Fitting a nanobody to a Cro/Cl family regulator

How do you grip a surface where long, charged side chains lie close to small residues and an aromatic ring? Charges are costly to pull out of water, while nonpolar patches need a close fit. That is the problem posed by this site on a Cro/Cl family transcriptional regulator from Burkholderiales.

The target sequence, which may be a single domain: MEKLLAYLNSLQKAPRQRFVERCNTSEAYLRKAISKGQRLGESLCIKVDRESGGAVRCEDLRPDVDWAYLRDAPLPQAMQEVAHG

The starting nanobody: QVQLVESGGGLAKPGGSLRLSCVATGTISTILLMGWYRQAPGKDRELVAEISISGSIFYADSVKGRFTISRDDAKNAVYLQMSDLKSEDTAVYYCNIIVLRDRGGLRIPEDYWGQGTRVTVSS

Predicted complex (target, then binder):
Amino acid sequence: MEKLLAYLNSLQKAPRQRFVERCNTSEAYLRKAISKGQRLGESLCIKVDRESGGAVRCEDLRPDVDWAYLRDAPLPQAMQEVAHG
Amino acid sequence: QVQLVESGGGLAKPGGSLRLSCVATGTISTILLMGWYRQAPGKDRELVAEISISGSIFYADSVKGRFTISRDDAKNAVYLQMSDLKSEDTAVYYCNIIVLRDRGGLRIPEDYWGQGTRVTVSS
């Protein structure tokens, strides 16, 4: 959470607003979670990692989740163009 | 050191088209955002369009449906296709990028700006 706080504080107001919108969250929610030590949901962790370009990693936010396994797991189907609901 | 080179500005008639290009050079790691701002005489600089590292796009309401932004990460370039140009589009257009920089063990976003390219729309 310390990296997330530093990242949020380093953005100018307008890019920060659009960053939280791309994550489908709010600055108020993120700052409250940081202040209260609340865990972020896994989906939000992924969005923060992606939208920060890896400056804030899923591992930084939820070290209790085995992200390394998910990153290294092979795709389970014949192709990457098929999405099963 | 990051340098932005803008091109594609100039004179257009109402209803015309222009394509702006901006290429970033230098020591570049991760580009989080690429975008275009504009400033007309006597007015504040305003965001026109931006495209994020994930491909998400924002347009100002005044240009929706007329302008298209795109990025080419292999070339570190951002483009603005301007169509159906209007006199109110007359401004200096600035390329802006936000790059992640390593600072004290943290990856910190930093802004870089082009020098601007003038677009004039008049009959």

Every structure and outcome here is computed, with no binding measurements behind it. Numbering runs sequentially along each chain, without an antibody scheme. Mutations are always in the binder, and each variant is compared with the working design, the best so far.

1. L33->D changes a CDR1 leucine that grazes target P15 and R22, while L100->N changes a CDR3 leucine resting on target G53 and A55. The pair is expected to hurt badly. No reliable pose emerges, so there are no contacts to explain the loss.

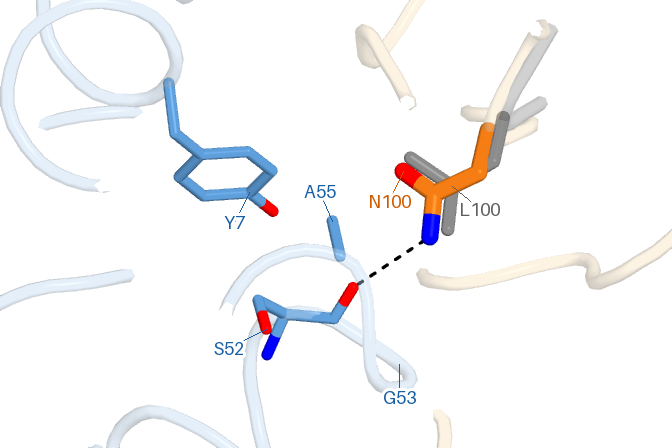
L100->N near target Y7, S52, G53 and A55, with the old side chain gray, the new one orange and target residues blue. Throughout, dashed lines are the polar contacts of just the one model drawn; the text counts only contacts that most of the models share.

2. L100->N returns with P109->A, which replaces a CDR3 proline lying against target Y7, S10 and L11. The variant ranks about level and is not kept. N100 hydrogen-bonds to target Y7 and the backbone of target S52. A109 still touches Y7 and L11, and its backbone hydrogen-bonds to S10, but binder L32 loses Y7. New polar contacts may offset lost packing.

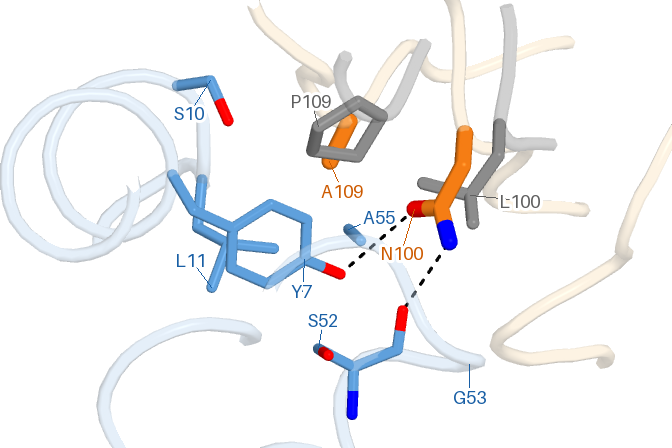
P109->A and L100->N with target Y7, S10, L11, S52, G53 and A55.

3. L33->D, at the leucine skimming target P15 and R22, now accompanies I108->L, whose isoleucine sits on target S10. The predicted gain is large, and this becomes the working design. D33 forms a salt bridge with R22, and L108 settles on target A6. Pairing the arginine with an acid plausibly helps, though either mutation could contribute, and it leaves the first variant's loss unexplained.

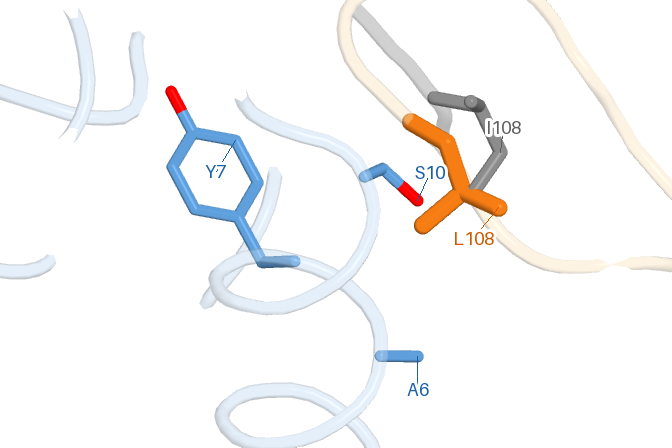
I108->L beside target A6, Y7 and S10.

4. L100->P replaces the leucine on target A55, and P109->A the proline on target Y7, S10 and L11. This ranks far lower, with no dependable pose. Since A109 was tolerated in variant 2, suspicion falls on P100, which could force CDR3 into a different shape.

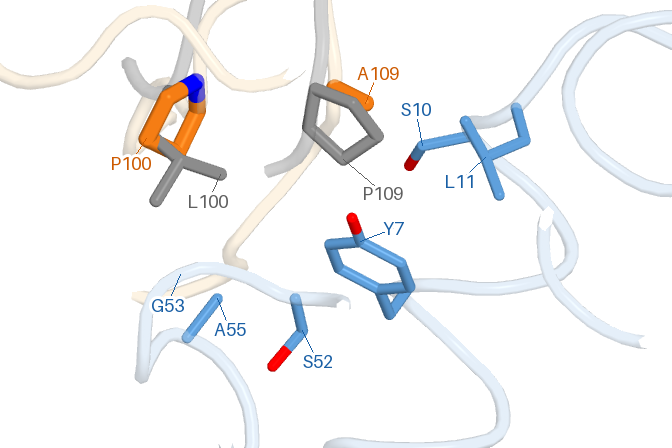
P109->A and L100->P, overlaid on the earlier pose, with target Y7, S10, L11 and A55.

5. D33->S removes the acid paired with target R22, and P109->V swaps the ring on target Y7, S10 and L11 for a branched side chain. Together they are predicted to diminish binding sharply. The complex has no clear arrangement; the missing charge, a poorly fitting valine or both could be responsible.

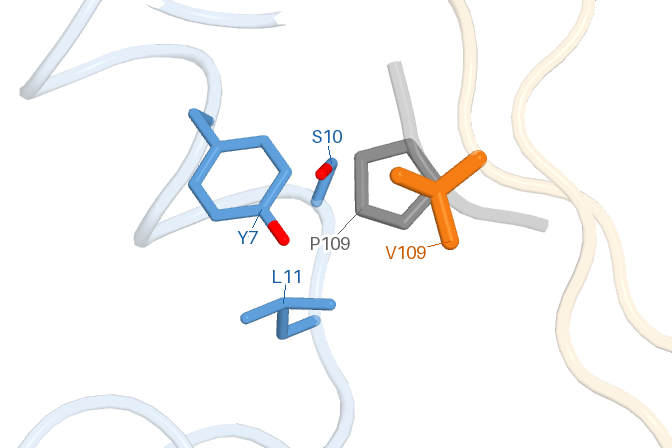
P109->V facing target Y7, S10 and L11.

6. L108->F and P109->F put aromatic rings where the binder meets target A6 and target Y7, S10 and L11, respectively. A large predicted loss follows, without a trustworthy pose. Two neighboring phenylalanines may be too bulky to lie against this helix.

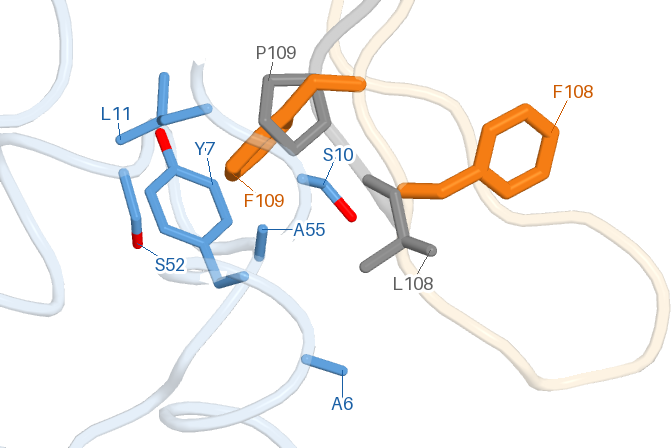
L108->F and P109->F, overlaid on the earlier pose, near target A6, Y7, S10 and L11.

7. E50->Q neutralizes the CDR2 glutamate that bridges target R18 and R22, while L100->D puts a charge in place of the leucine on target A55. The variant ranks much lower and finds no convincing pose. It may suffer both from losing an acid near the arginines and from placing one on a nonpolar patch.

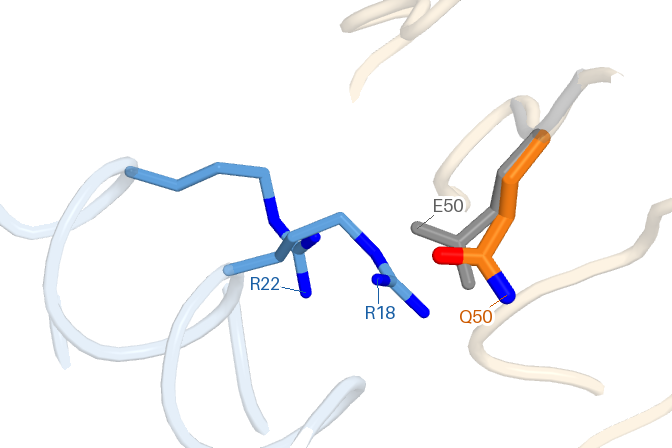
E50->Q, overlaid on the earlier pose, with target R18 and R22.

8. D33->Y and E50->I replace both acids paired with target R22, one of which also pairs with R18. This is expected to hurt severely, and the binder cannot be placed with confidence. The likely cost is leaving two arginines without counter-charges, though the new shapes may also matter.

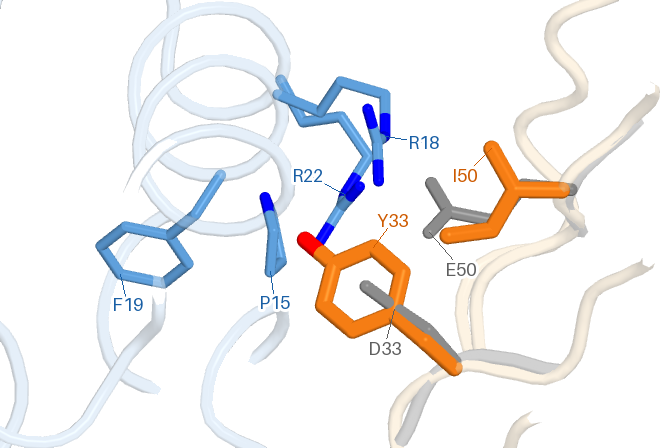
D33->Y and E50->I, overlaid on the earlier pose, near target P15, R18, F19 and R22.

9. L32->T shortens a CDR1 side chain that leans on target Y7 and S52, and D111->Q neutralizes a CDR3 residue brushing target Q12. The pair is expected to help and is carried forward. T32 only skims target Y7, E51, S52 and G53, and Q111 skims Q12 and P15. Binder S52 gains a hydrogen bond to target E51, so the benefit may be indirect, through a small shift in fit.

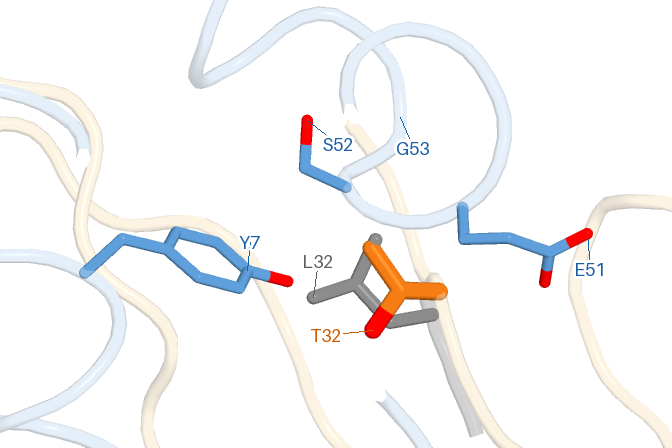
L32->T among target Y7, E51, S52 and G53.

10. E50->D shortens the acid bridging target R18 and R22, and R107->Y replaces a CDR3 arginine lying on target A55. The ranking is essentially unchanged, so the working design stays. D50 still touches R18 but loses both salt bridges, while Y107 keeps the A55 contact. Perhaps nearby negative charge is enough, or the tyrosine makes up the difference.

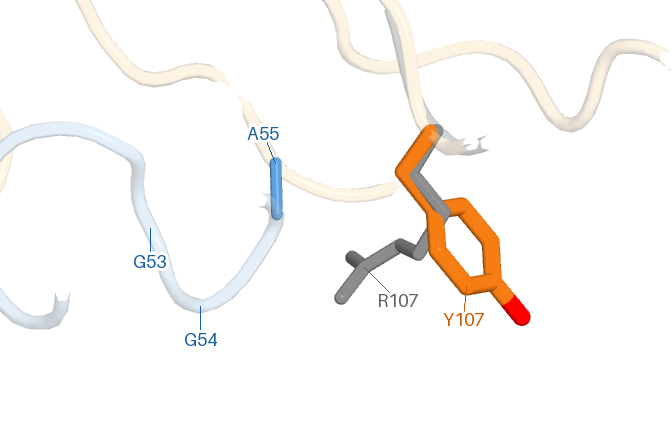
R107->Y beside target G53, G54 and A55.

11. S56->G strips away a CDR2 side chain touching target R22, and P109->Y enlarges the residue on target Y7, S10 and L11. The predicted loss is steep, with no settled pose. Crowding at 109 would agree with variant 6, but the glycine cannot be ruled out.

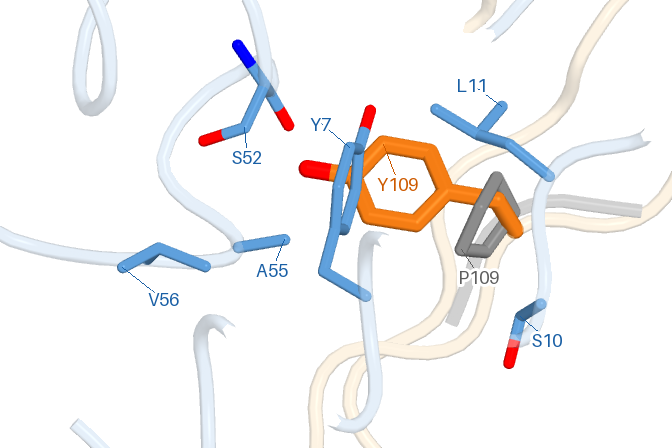
P109->Y, overlaid on the earlier pose, near target Y7, S10 and L11.

12. S52->D and S56->D alter two binder serines that touch target R22; the first also hydrogen-bonds to target E51. This variant ranks far lower and lacks a credible pose. R22 already has two acidic partners, so further carboxylates may mostly repel those and target E51.

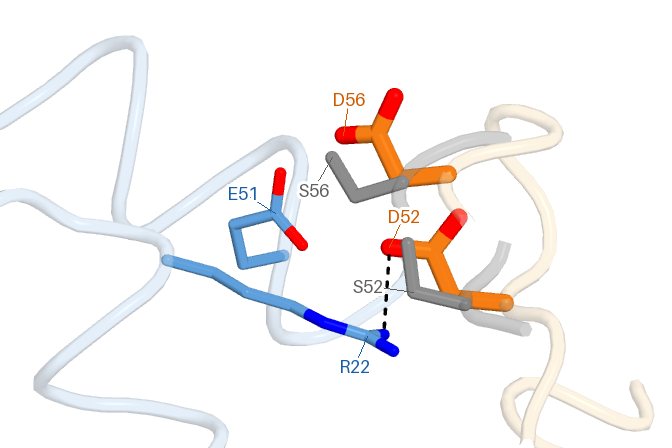
S52->D and S56->D near target R22 and E51.

13. S54->G removes a CDR2 side chain that touches target R50 and hydrogen-bonds to E51, while S56->I changes the serine on target R22. The combination is predicted to boost binding and becomes the working design. G54 barely reaches R50 and E51, I56 lies against R22, and binder T32 now packs against target S52. Isoleucine may cover the arginine's hydrocarbon stem better, or glycine may relax the loop.

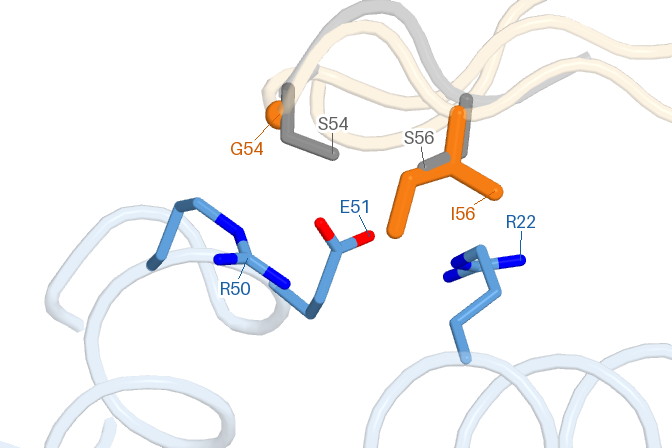
S56->I and S54->G with target R22, R50 and E51.

14. E50->Q again neutralizes the partner of target R18 and R22, this time with L106->W at a CDR3 leucine on target K3. It is expected to hurt greatly, and no firm pose is found. Both E50->Q variants fare poorly, which points toward the charge, although tryptophan's bulk could contribute.

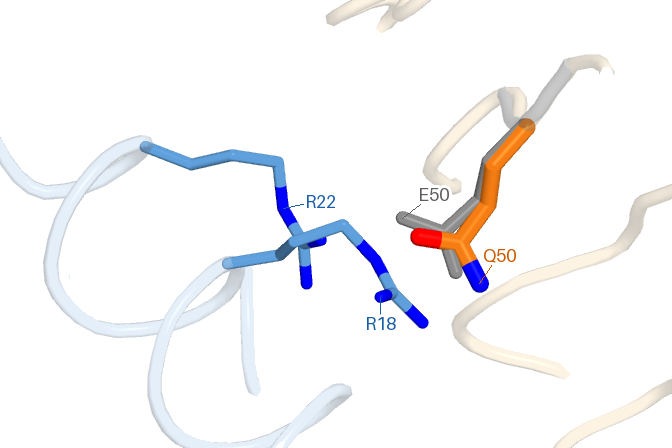
E50->Q, overlaid on the earlier pose, beside target R18 and R22.

15. I56->F and L108->F replace the aliphatic side chains on target R22 and A6, respectively. The result is a large predicted loss. Yet F56 touches both R22 and target E51, F108 touches A6 and S10, and the backbone of binder G54 hydrogen-bonds to E51. These added contacts do not explain the drop.

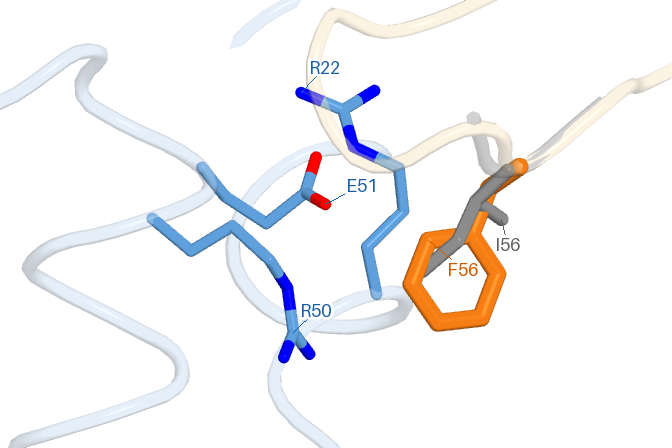
I56->F near target R22, R50 and E51.

16. P109->I changes the proline on target Y7, S10 and L11, while Q111->E puts an acid where glutamine brushes target Q12 and P15. The variant ranks much lower, with no reliable pose. Isoleucine may be too large for 109, and the added charge could also be unwelcome.

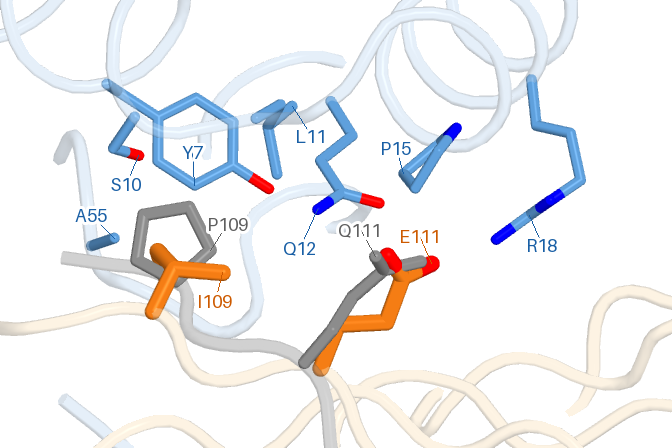
P109->I and Q111->E near target Y7, S10, L11, Q12 and P15.

The best design is variant 13, which carries L32->T, L33->D, S54->G, S56->I, I108->L and D111->Q. It ranks far higher than the start, and its interface is predicted with confidence.

Its sequence: QVQLVESGGGLAKPGGSLRLSCVATGTISTITDMGWYRQAPGKDRELVAEISIGGIIFYADSVKGRFTISRDDAKNAVYLQMSDLKSEDTAVYYCNIIVLRDRGGLRLPEQYWGQGTRVTVSS

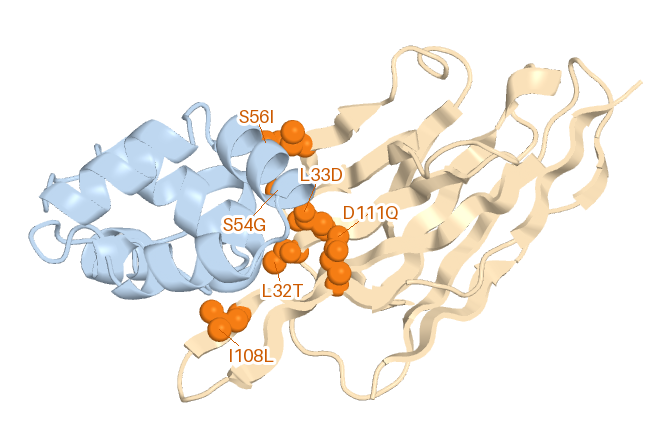
The final complex, with the target pale blue, the binder pale orange and side chains that differ from the start as orange spheres.

Around target R18 and R22, the predictions favor acids at binder 33 and 50, with aliphatic cover from L47 and I56. In the final model, binder Y37 also hydrogen-bonds to R18, and binder S52 to target E51. Small residues suit binder 32 and 54, and neutral glutamine suits 111, though each arrived with another mutation.

Elsewhere they favor compact, mostly nonpolar packing: binder P109 on target Y7, S10 and L11, L108 on A6, L106 on K3, I98 on P15, and L100 on G53 and A55. The changes to avoid, all judged from paired mutations, are removing either acid, adding acids at binder 52 and 56, putting proline or aspartate at 100, using phenylalanine at 56 or 108, and placing anything bulkier than proline at 109.